A binder for this site on 7,8-dihydroneopterin aldolase from Bacteroidota faces a mixed surface. Exposed valines, tyrosines and a proline lie among glutamates, arginines and asparagines, so covering the nonpolar groups means also accommodating charged and polar neighbours that are costly to strip of water. All structures and binding effects described here are computed predictions, not measurements.

Target sequence: METKIPIGIIELEEMEFYAYHGCFKEENVVGNRFLANIAIKTDMGRPMQTDKIEDALNYVKVYELVRTEMQQTSNLLEHVTARIIDSLYRHFPEIQWCRVKVSKMNPPMGGQMKRVSVTLER

Starting binder: QLLEIFLRYYRKNGFSVAQALENLEFKLRIMAEEAADDDDDDGDERVEALRRIVAYFQKKYRQQQRRQQ

The two are predicted to dock like this:
């Protein structure tokens, strides 16, 4: 019987931000609502056994990293999404896979659209 | 003036009054929470300015509801 590595998924869902990402001047002044959704695959073997917070991926820190990048204005959703996924791997190099989705709510399209999103995964 | 910027932006980009209000009420909540954590008079002034803008859009929304009756 092969020993399976206990890979698990941690999800931070529907993190809400008011931010100023966009290519248009008024967009950078008026701002908009944004959501971030993150899924992270990581080895959970140690925290599953020890029940110690210091052995687990710190999702409070994950949230703070996302917040920091969302507070820094980008022109493109691709750019802020890339900054988030880069920051996550920099601070948690043990992550085995990560998906980051950033959504701009009610985008300025001249029509009715609930959101536009960019998703990156590595 | 800040109100005119918001009015022009929302009109130009096809936002309904309800969509604009959704954004502005969320912005107000976030700004008010940040101002409460920071005893900065400039922060309180910005929150009050935004409250007036929100109130403008709330009134406009109520007027639209009455005309639809």
């Amino acid at each position: 019987m092969e020993t399976k590595i206990p890979i698990g998924i941690i999800e931070l869902e529907e993190m809400e931000f008011y931010a100023y990402h966009g290519c248009f001047k008024e967009e950078n002044v008026v701002g908009n609502r944004f959501l971030a959704n993150i899924a992270i695959k990581t080895d959970m073997g140690r925290p599953m056994q020890t029940d110690k917070i210091e052995d687990a991926l710190n999702y409070v820190k994950v949230y703070e990293l996302v917040r920091t990048e969302m507070q820094q204005t980008s022109n493109l959703l691709e750019h802020v999404t890339a900054r988030i996924i880069d920051s996550l791997y920099r601070h948690f190099p043990e992550i085995q896979w990560c998906r980051v989705k950033v959504s701009k709510m009610n985008p300025p399209m001249g029509g009715q659209m609930k959101r536009v999103s960019v998703t990156l995964e590595r | 003036q800040l109100l005119e910027i918001f009015l022009r932006y929302y009109r130009k980009n096809g936002f309904s009054v309800a969509q604009a209000l959704e954004n502005l009420e969320f912005k107000l909540r976030i700004m008010a929470e940040e101002a409460a954590d920071d005893d900065d008079d400039d922060g309180d002034e910005r929150v009050e300015a935004l409250r007036r803008i929100v109130a403008y859009f709330q009134k406009k929304y109520r007027q639209q509801q009455r005309r639809q009756q």

The minibinder meets the target with its first two helices and the loop between them. Below, a "position" always belongs to the binder. Each mutant is made from the best design so far and compared with it, and its replacements carry forward only if it improves on that design.

The first mutant has Y to I at position 10, in helix 1, and K to Q at position 27, in helix 2. The tyrosine rests on target V30, while the lysine lies against target Y18 and hydrogen-bonds to Y20. The result is a poorer predicted binder. Glutamine hydrogen-bonds to both target tyrosines, but isoleucine makes no lasting contact, so reduced cover of V30 may contribute.

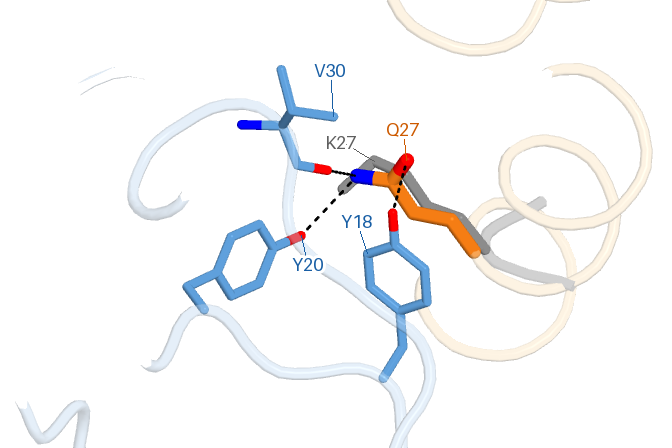
K to Q at position 27, with the old side chain gray, the new one orange, and target Y18, Y20 and V30 blue. The close-ups each come from a single predicted structure, whose polar contacts are dashed; some don't hold up in repeat predictions, and the text doesn't count them.

Next come Y to R at position 9 and K to R at position 27. The helix 1 tyrosine spans target E26, E27, V30 and P108, and the lysine meets Y18 and Y20. This is a far poorer predicted binder, with no reliable placement on the target. Arginine may be a poor substitute for a ring lying between valine and proline.

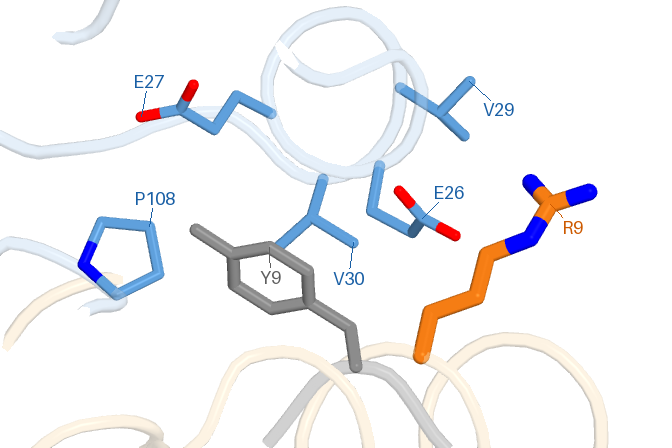
Y to R at position 9, with target E26, E27, V30 and P108.

Another mutant combines Y to K at position 9, Y to V at position 10, N to T at position 13 and F to Q at position 15. The original helix 1 residues cover target V30 and P108, and the loop phenylalanine touches N106. A far poorer predicted binder results, its pose uncertain. Removing three rings together probably takes away too much nonpolar surface.

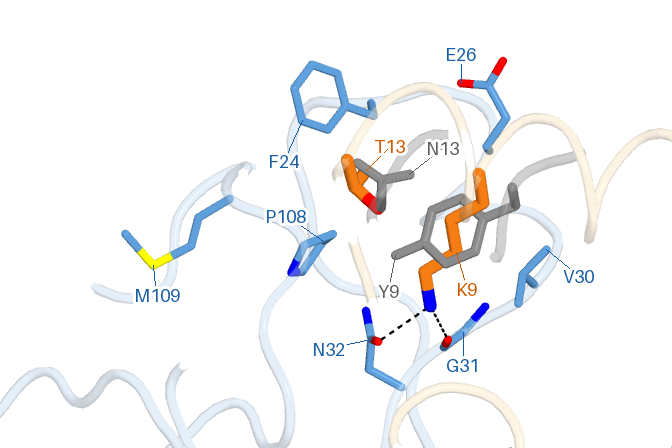
Y to K at position 9 and N to T at position 13, with target E26, V30 and P108.

In helix 2, E to K at position 22 and K to W at position 27 replace the salt-bridge partner of target R33 and the lysine beside Y18 and Y20. They make a far poorer predicted binder that cannot be confidently positioned. Repulsion from R33 and the bulk of tryptophan are both plausible causes.

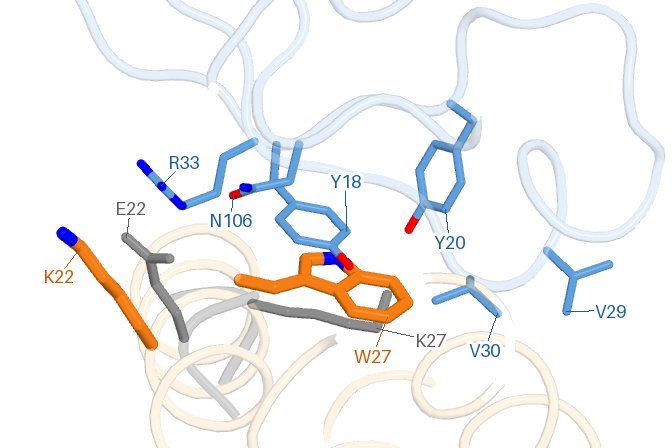
E to K at position 22 and K to W at position 27, with target Y18, Y20 and R33.

The next set is F to I at position 6, Y to H at position 9, G to T at position 14 and F to Q at position 26. The helix 1 rings touch target V30, the loop glycine's backbone bonds to Q112, and the helix 2 phenylalanine lies across E16, F17, Y18 and R33. The mutant is a far poorer predicted binder. No dependable complex emerges, perhaps because both helices lose nonpolar surface.

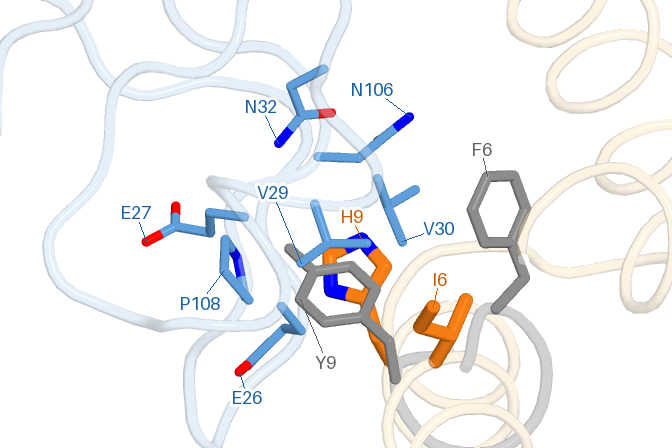
F to I at position 6 and Y to H at position 9, with target E26, V30 and P108.

Y to F at position 9, Y to I at position 10, N to I at position 13 and G to T at position 14 alter the stretch touching target V30, P108 and Q112. This too is a far poorer predicted binder, without a trustworthy pose. Threonine may resist a turn that glycine allows, although no replacement is isolated here.

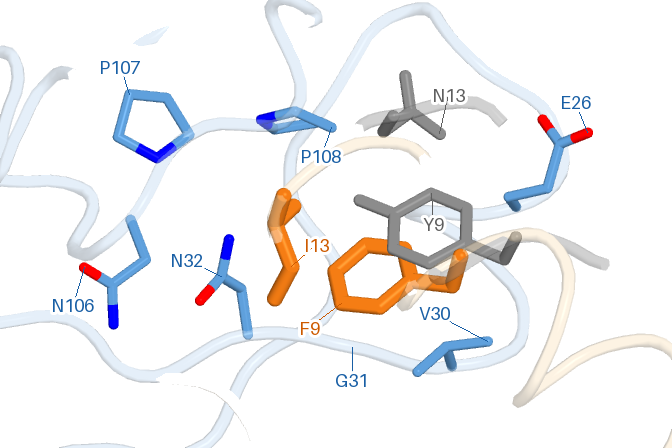
Y to F at position 9 and N to I at position 13, with target E26, V30 and P108.

F to R at position 26 and K to F at position 27 change neighbours that share target Y18, with the phenylalanine also against R33. The pair yields a far poorer predicted binder. Its placement is unresolved, but an arginine beside target R33 would plausibly trade packing for repulsion.

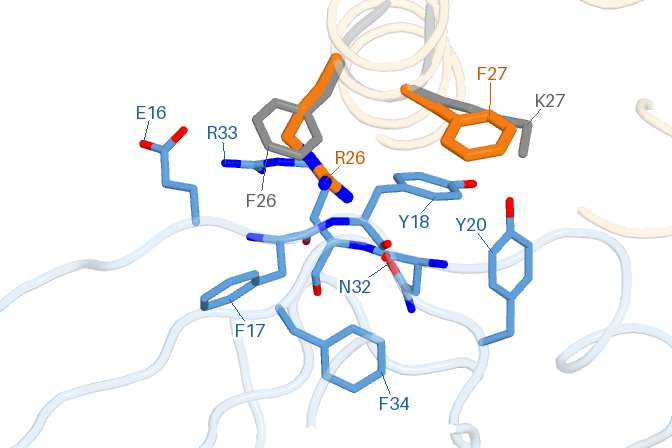
F to R at position 26 and K to F at position 27, laid onto the earlier design's pose, with target Y18, Y20 and R33.

With F to Y at position 15 comes R to H at position 29. The phenylalanine leans on target N106, and the helix 2 arginine only grazes E16. Predicted binding is essentially unchanged, so the starting design stays. Tyrosine adds hydrogen bonds to target N32 and the N106 backbone, which may merely repay the cost of displacing water. Histidine makes no lasting contact.

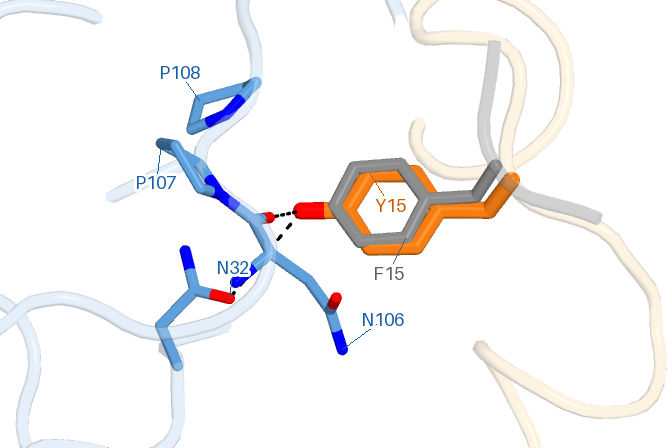
F to Y at position 15, with target N32 and N106.

A further mutant carries F to L at position 15, F to M at position 26, K to A at position 27 and R to F at position 29. The old residues reach target N106, Y20 and the strand surface around Y18. It is a poorer predicted binder. Leucine keeps N106, but methionine misses Y18, alanine cannot bond to Y20, and the new phenylalanine finds no steady partner. Thinner coverage of the strands may be responsible.

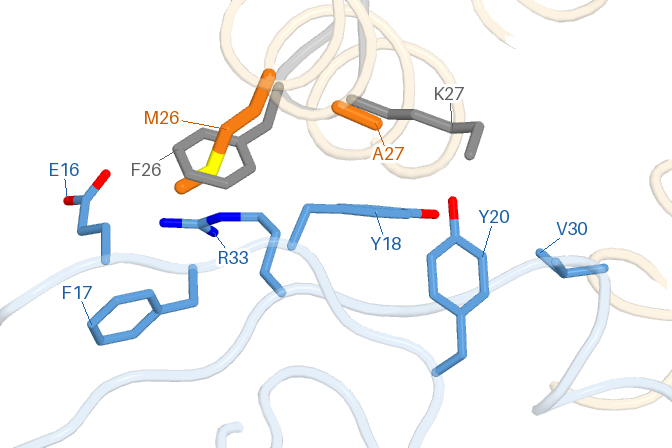
F to M at position 26 and K to A at position 27, with target E16, F17, Y18, Y20 and R33.

E to K at position 22 and F to Y at position 26 both replace residues touching target R33. Together they give a poorer predicted binder. Tyrosine preserves the ring's contacts and adds a hydrogen bond to the target E16 backbone, so the likelier cost is lysine, which puts a like charge in place of the salt bridge.

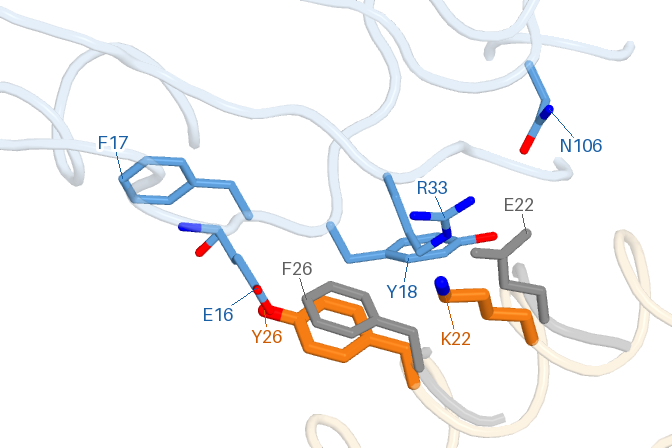
E to K at position 22 and F to Y at position 26, with target E16, Y18 and R33.

F to L at position 15 and E to P at position 22 change the partners of target N106 and R33. The outcome is a far poorer predicted binder with no credible bound arrangement. Proline removes the charge and, lacking a backbone NH, may disturb helix 2.

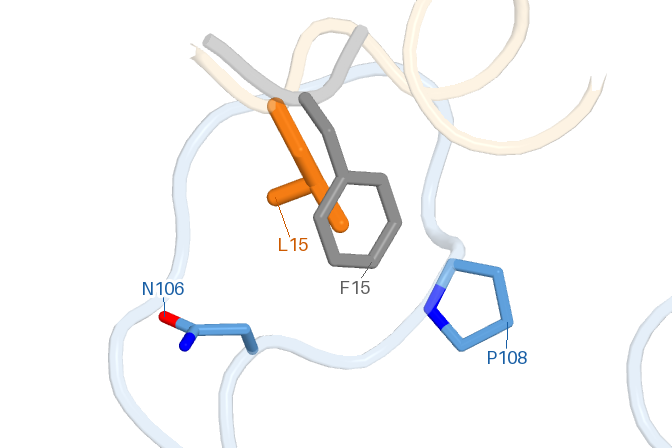
F to L at position 15, with target N106 and P108.

Next are Y to L at position 10, N to W at position 13, E to D at position 22 and N to D at position 23. The originals contact target V30, P108, R33 and N32, respectively. This mutant is a far poorer predicted binder, and its pose is unreliable. Tryptophan might crowd P108, or the adjacent aspartates might weaken helix 2.

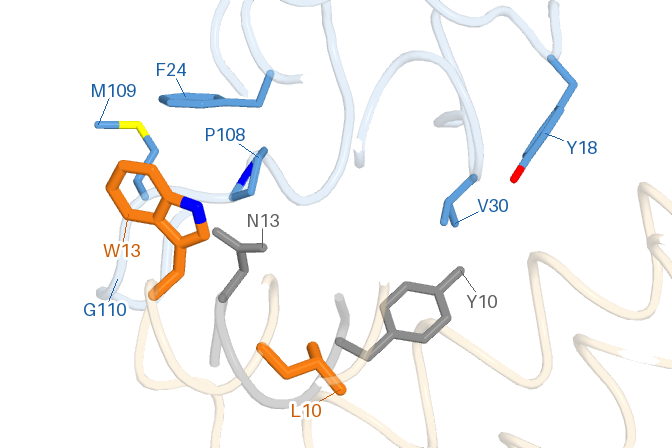
Y to L at position 10 and N to W at position 13, with target V30, P108 and M109.

In helix 1, F to H at position 6 changes a ring lying on target V30, and L to I at position 7 changes a residue with no steady target contact. This is a better predicted binder and becomes the best design so far. Histidine still lies on V30 and isoleucine gains no partner, so the contacts do not explain the improvement.

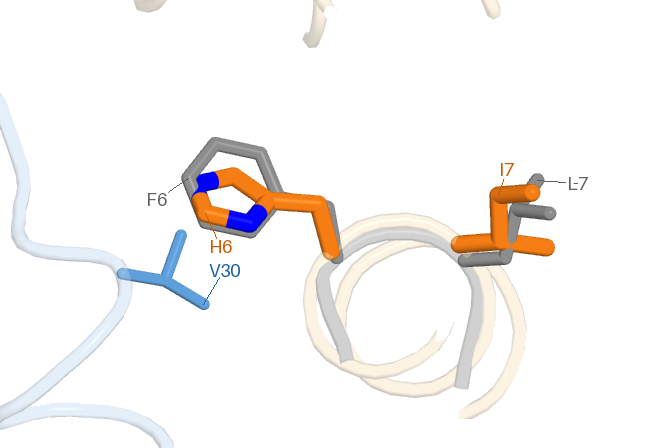
F to H at position 6 and L to I at position 7, with target V30.

Onto that design go Y to F at position 9, F to Y at position 15, N to L at position 23 and I to S at position 30. The old rings cover the target around V30, P108 and N106, the asparagine hydrogen-bonds to N32 and R33, and the isoleucine has no regular partner. A better predicted binder results, and all four replacements are kept. Phenylalanine retains the contacts at position 9, tyrosine bonds to the target N106 backbone, and serine brushes Y18. Leucine settles against target Y18, N32 and R33, and this nonpolar packing may help offset the loss of the salt bridge from position 22.

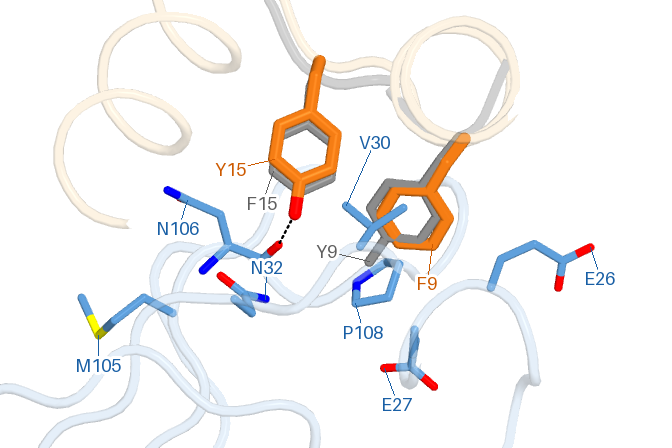
Y to F at position 9 and F to Y at position 15, with target V30, N106 and P108.

L to D at position 2 and S to P at position 30 replace residues that only skim target V29 and Y18. The mutant is a far poorer predicted binder. Neither new residue holds a contact, and the binder shifts, with position 13 forming backbone hydrogen bonds to target G110 and G111 while position 27 loses Y20, V29 and V30. Proline probably distorts helix 2.

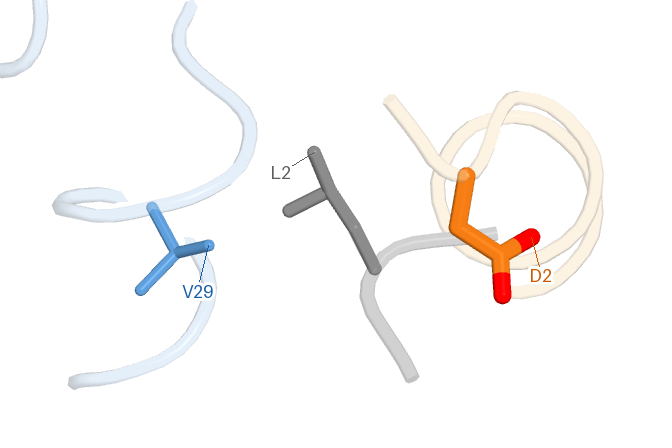
L to D at position 2, with target V29.

Another mutant joins H to I at position 6, F to K at position 9, K to I at position 27 and S to I at position 30. Both rings cover target V30, the lysine now bonds to the backbone of V29 and V30, and the serine skims Y18. It is a far poorer predicted binder with no dependable pose. As in earlier mutants, a positive side chain replacing the ring at position 9 is a likely contributor.

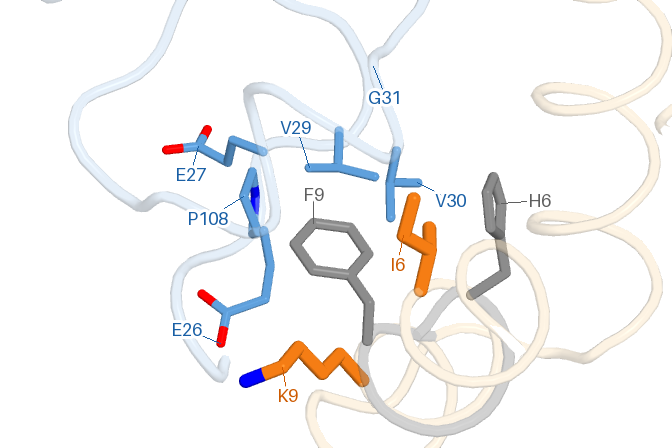
H to I at position 6 and F to K at position 9, laid onto the earlier design's pose, with target E26, V30 and P108.

L to Q at position 23 replaces the leucine against target Y18, N32 and R33, while Q to R at position 58 alters a helix 3 residue with no steady contact. The pair makes a poorer predicted binder. The new glutamine hydrogen-bonds to target Y18 and the G31 backbone but leaves R33, and arginine gains nothing. This suggests that nonpolar packing suits position 23 better than extra hydrogen bonds.

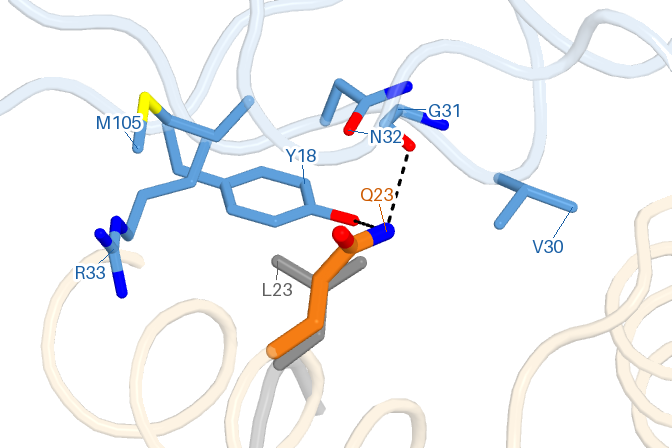
L to Q at position 23, with target Y18, G31, N32 and R33.

K to G at position 27 is paired with D to R at position 37, farther along helix 2. The lysine touches target Y18, Y20 and the backbone of V29 and V30, and the aspartate forms a salt bridge with R67. This is a better predicted binder, and both replacements stay. Glycine hardly reaches Y18 and arginine lies against R67 despite their like charges, so the local contacts do not explain the gain. It may arise elsewhere: binder E22 regains its salt bridge with target R33, and binder E34 pairs with target R67 and hydrogen-bonds to Q71.

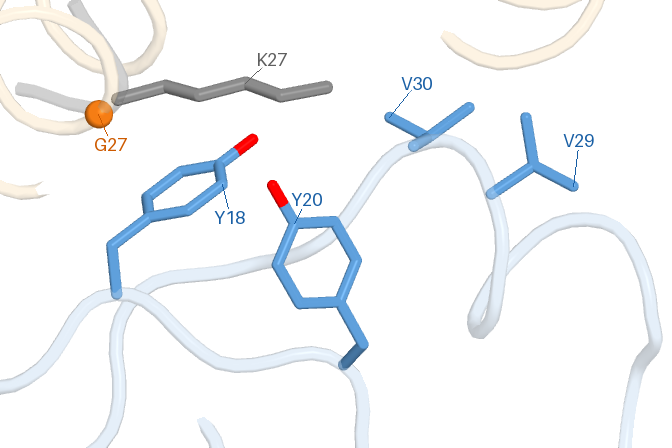
K to G at position 27, with target Y18, Y20, V29 and V30.

That mutant is the best design overall, a far better predicted binder than the start, with a confidently modelled interface.

Final binder: QLLEIHIRFYRKNGYSVAQALELLEFGLRSMAEEAARDDDDDGDERVEALRRIVAYFQKKYRQQQRRQQ

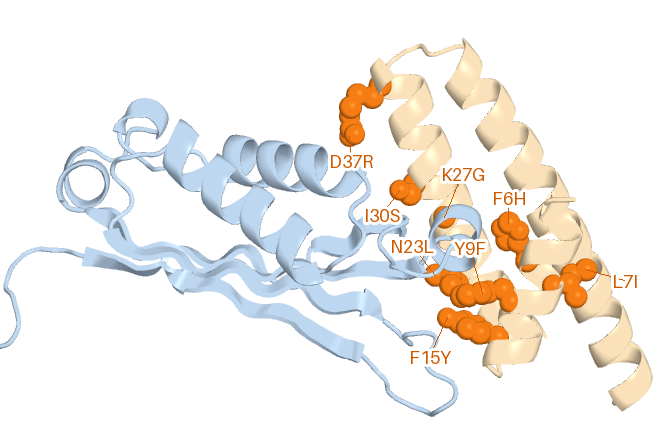
The whole final complex, with the target pale blue, the binder pale orange and side chains that differ from the start as orange spheres.

The predictions favor a binder that covers two patches, though the combined replacements leave individual preferences tentative. Over target V30 and P108, they favor rings on helix 1: histidine at position 6, phenylalanine or tyrosine at position 9 and tyrosine at position 10, followed by asparagine and glycine at positions 13 and 14 and an aromatic residue at position 15. Over target Y18 and R33, they favor leucine at position 23 and phenylalanine at position 26. Glutamates at positions 22 and 34 complement target R33 and R67, and position 27 can do without a side chain, at least alongside arginine at position 37. The changes to avoid are positive charge at positions 9, 22 or 26, proline within helix 2, and the loss of several interface rings at once.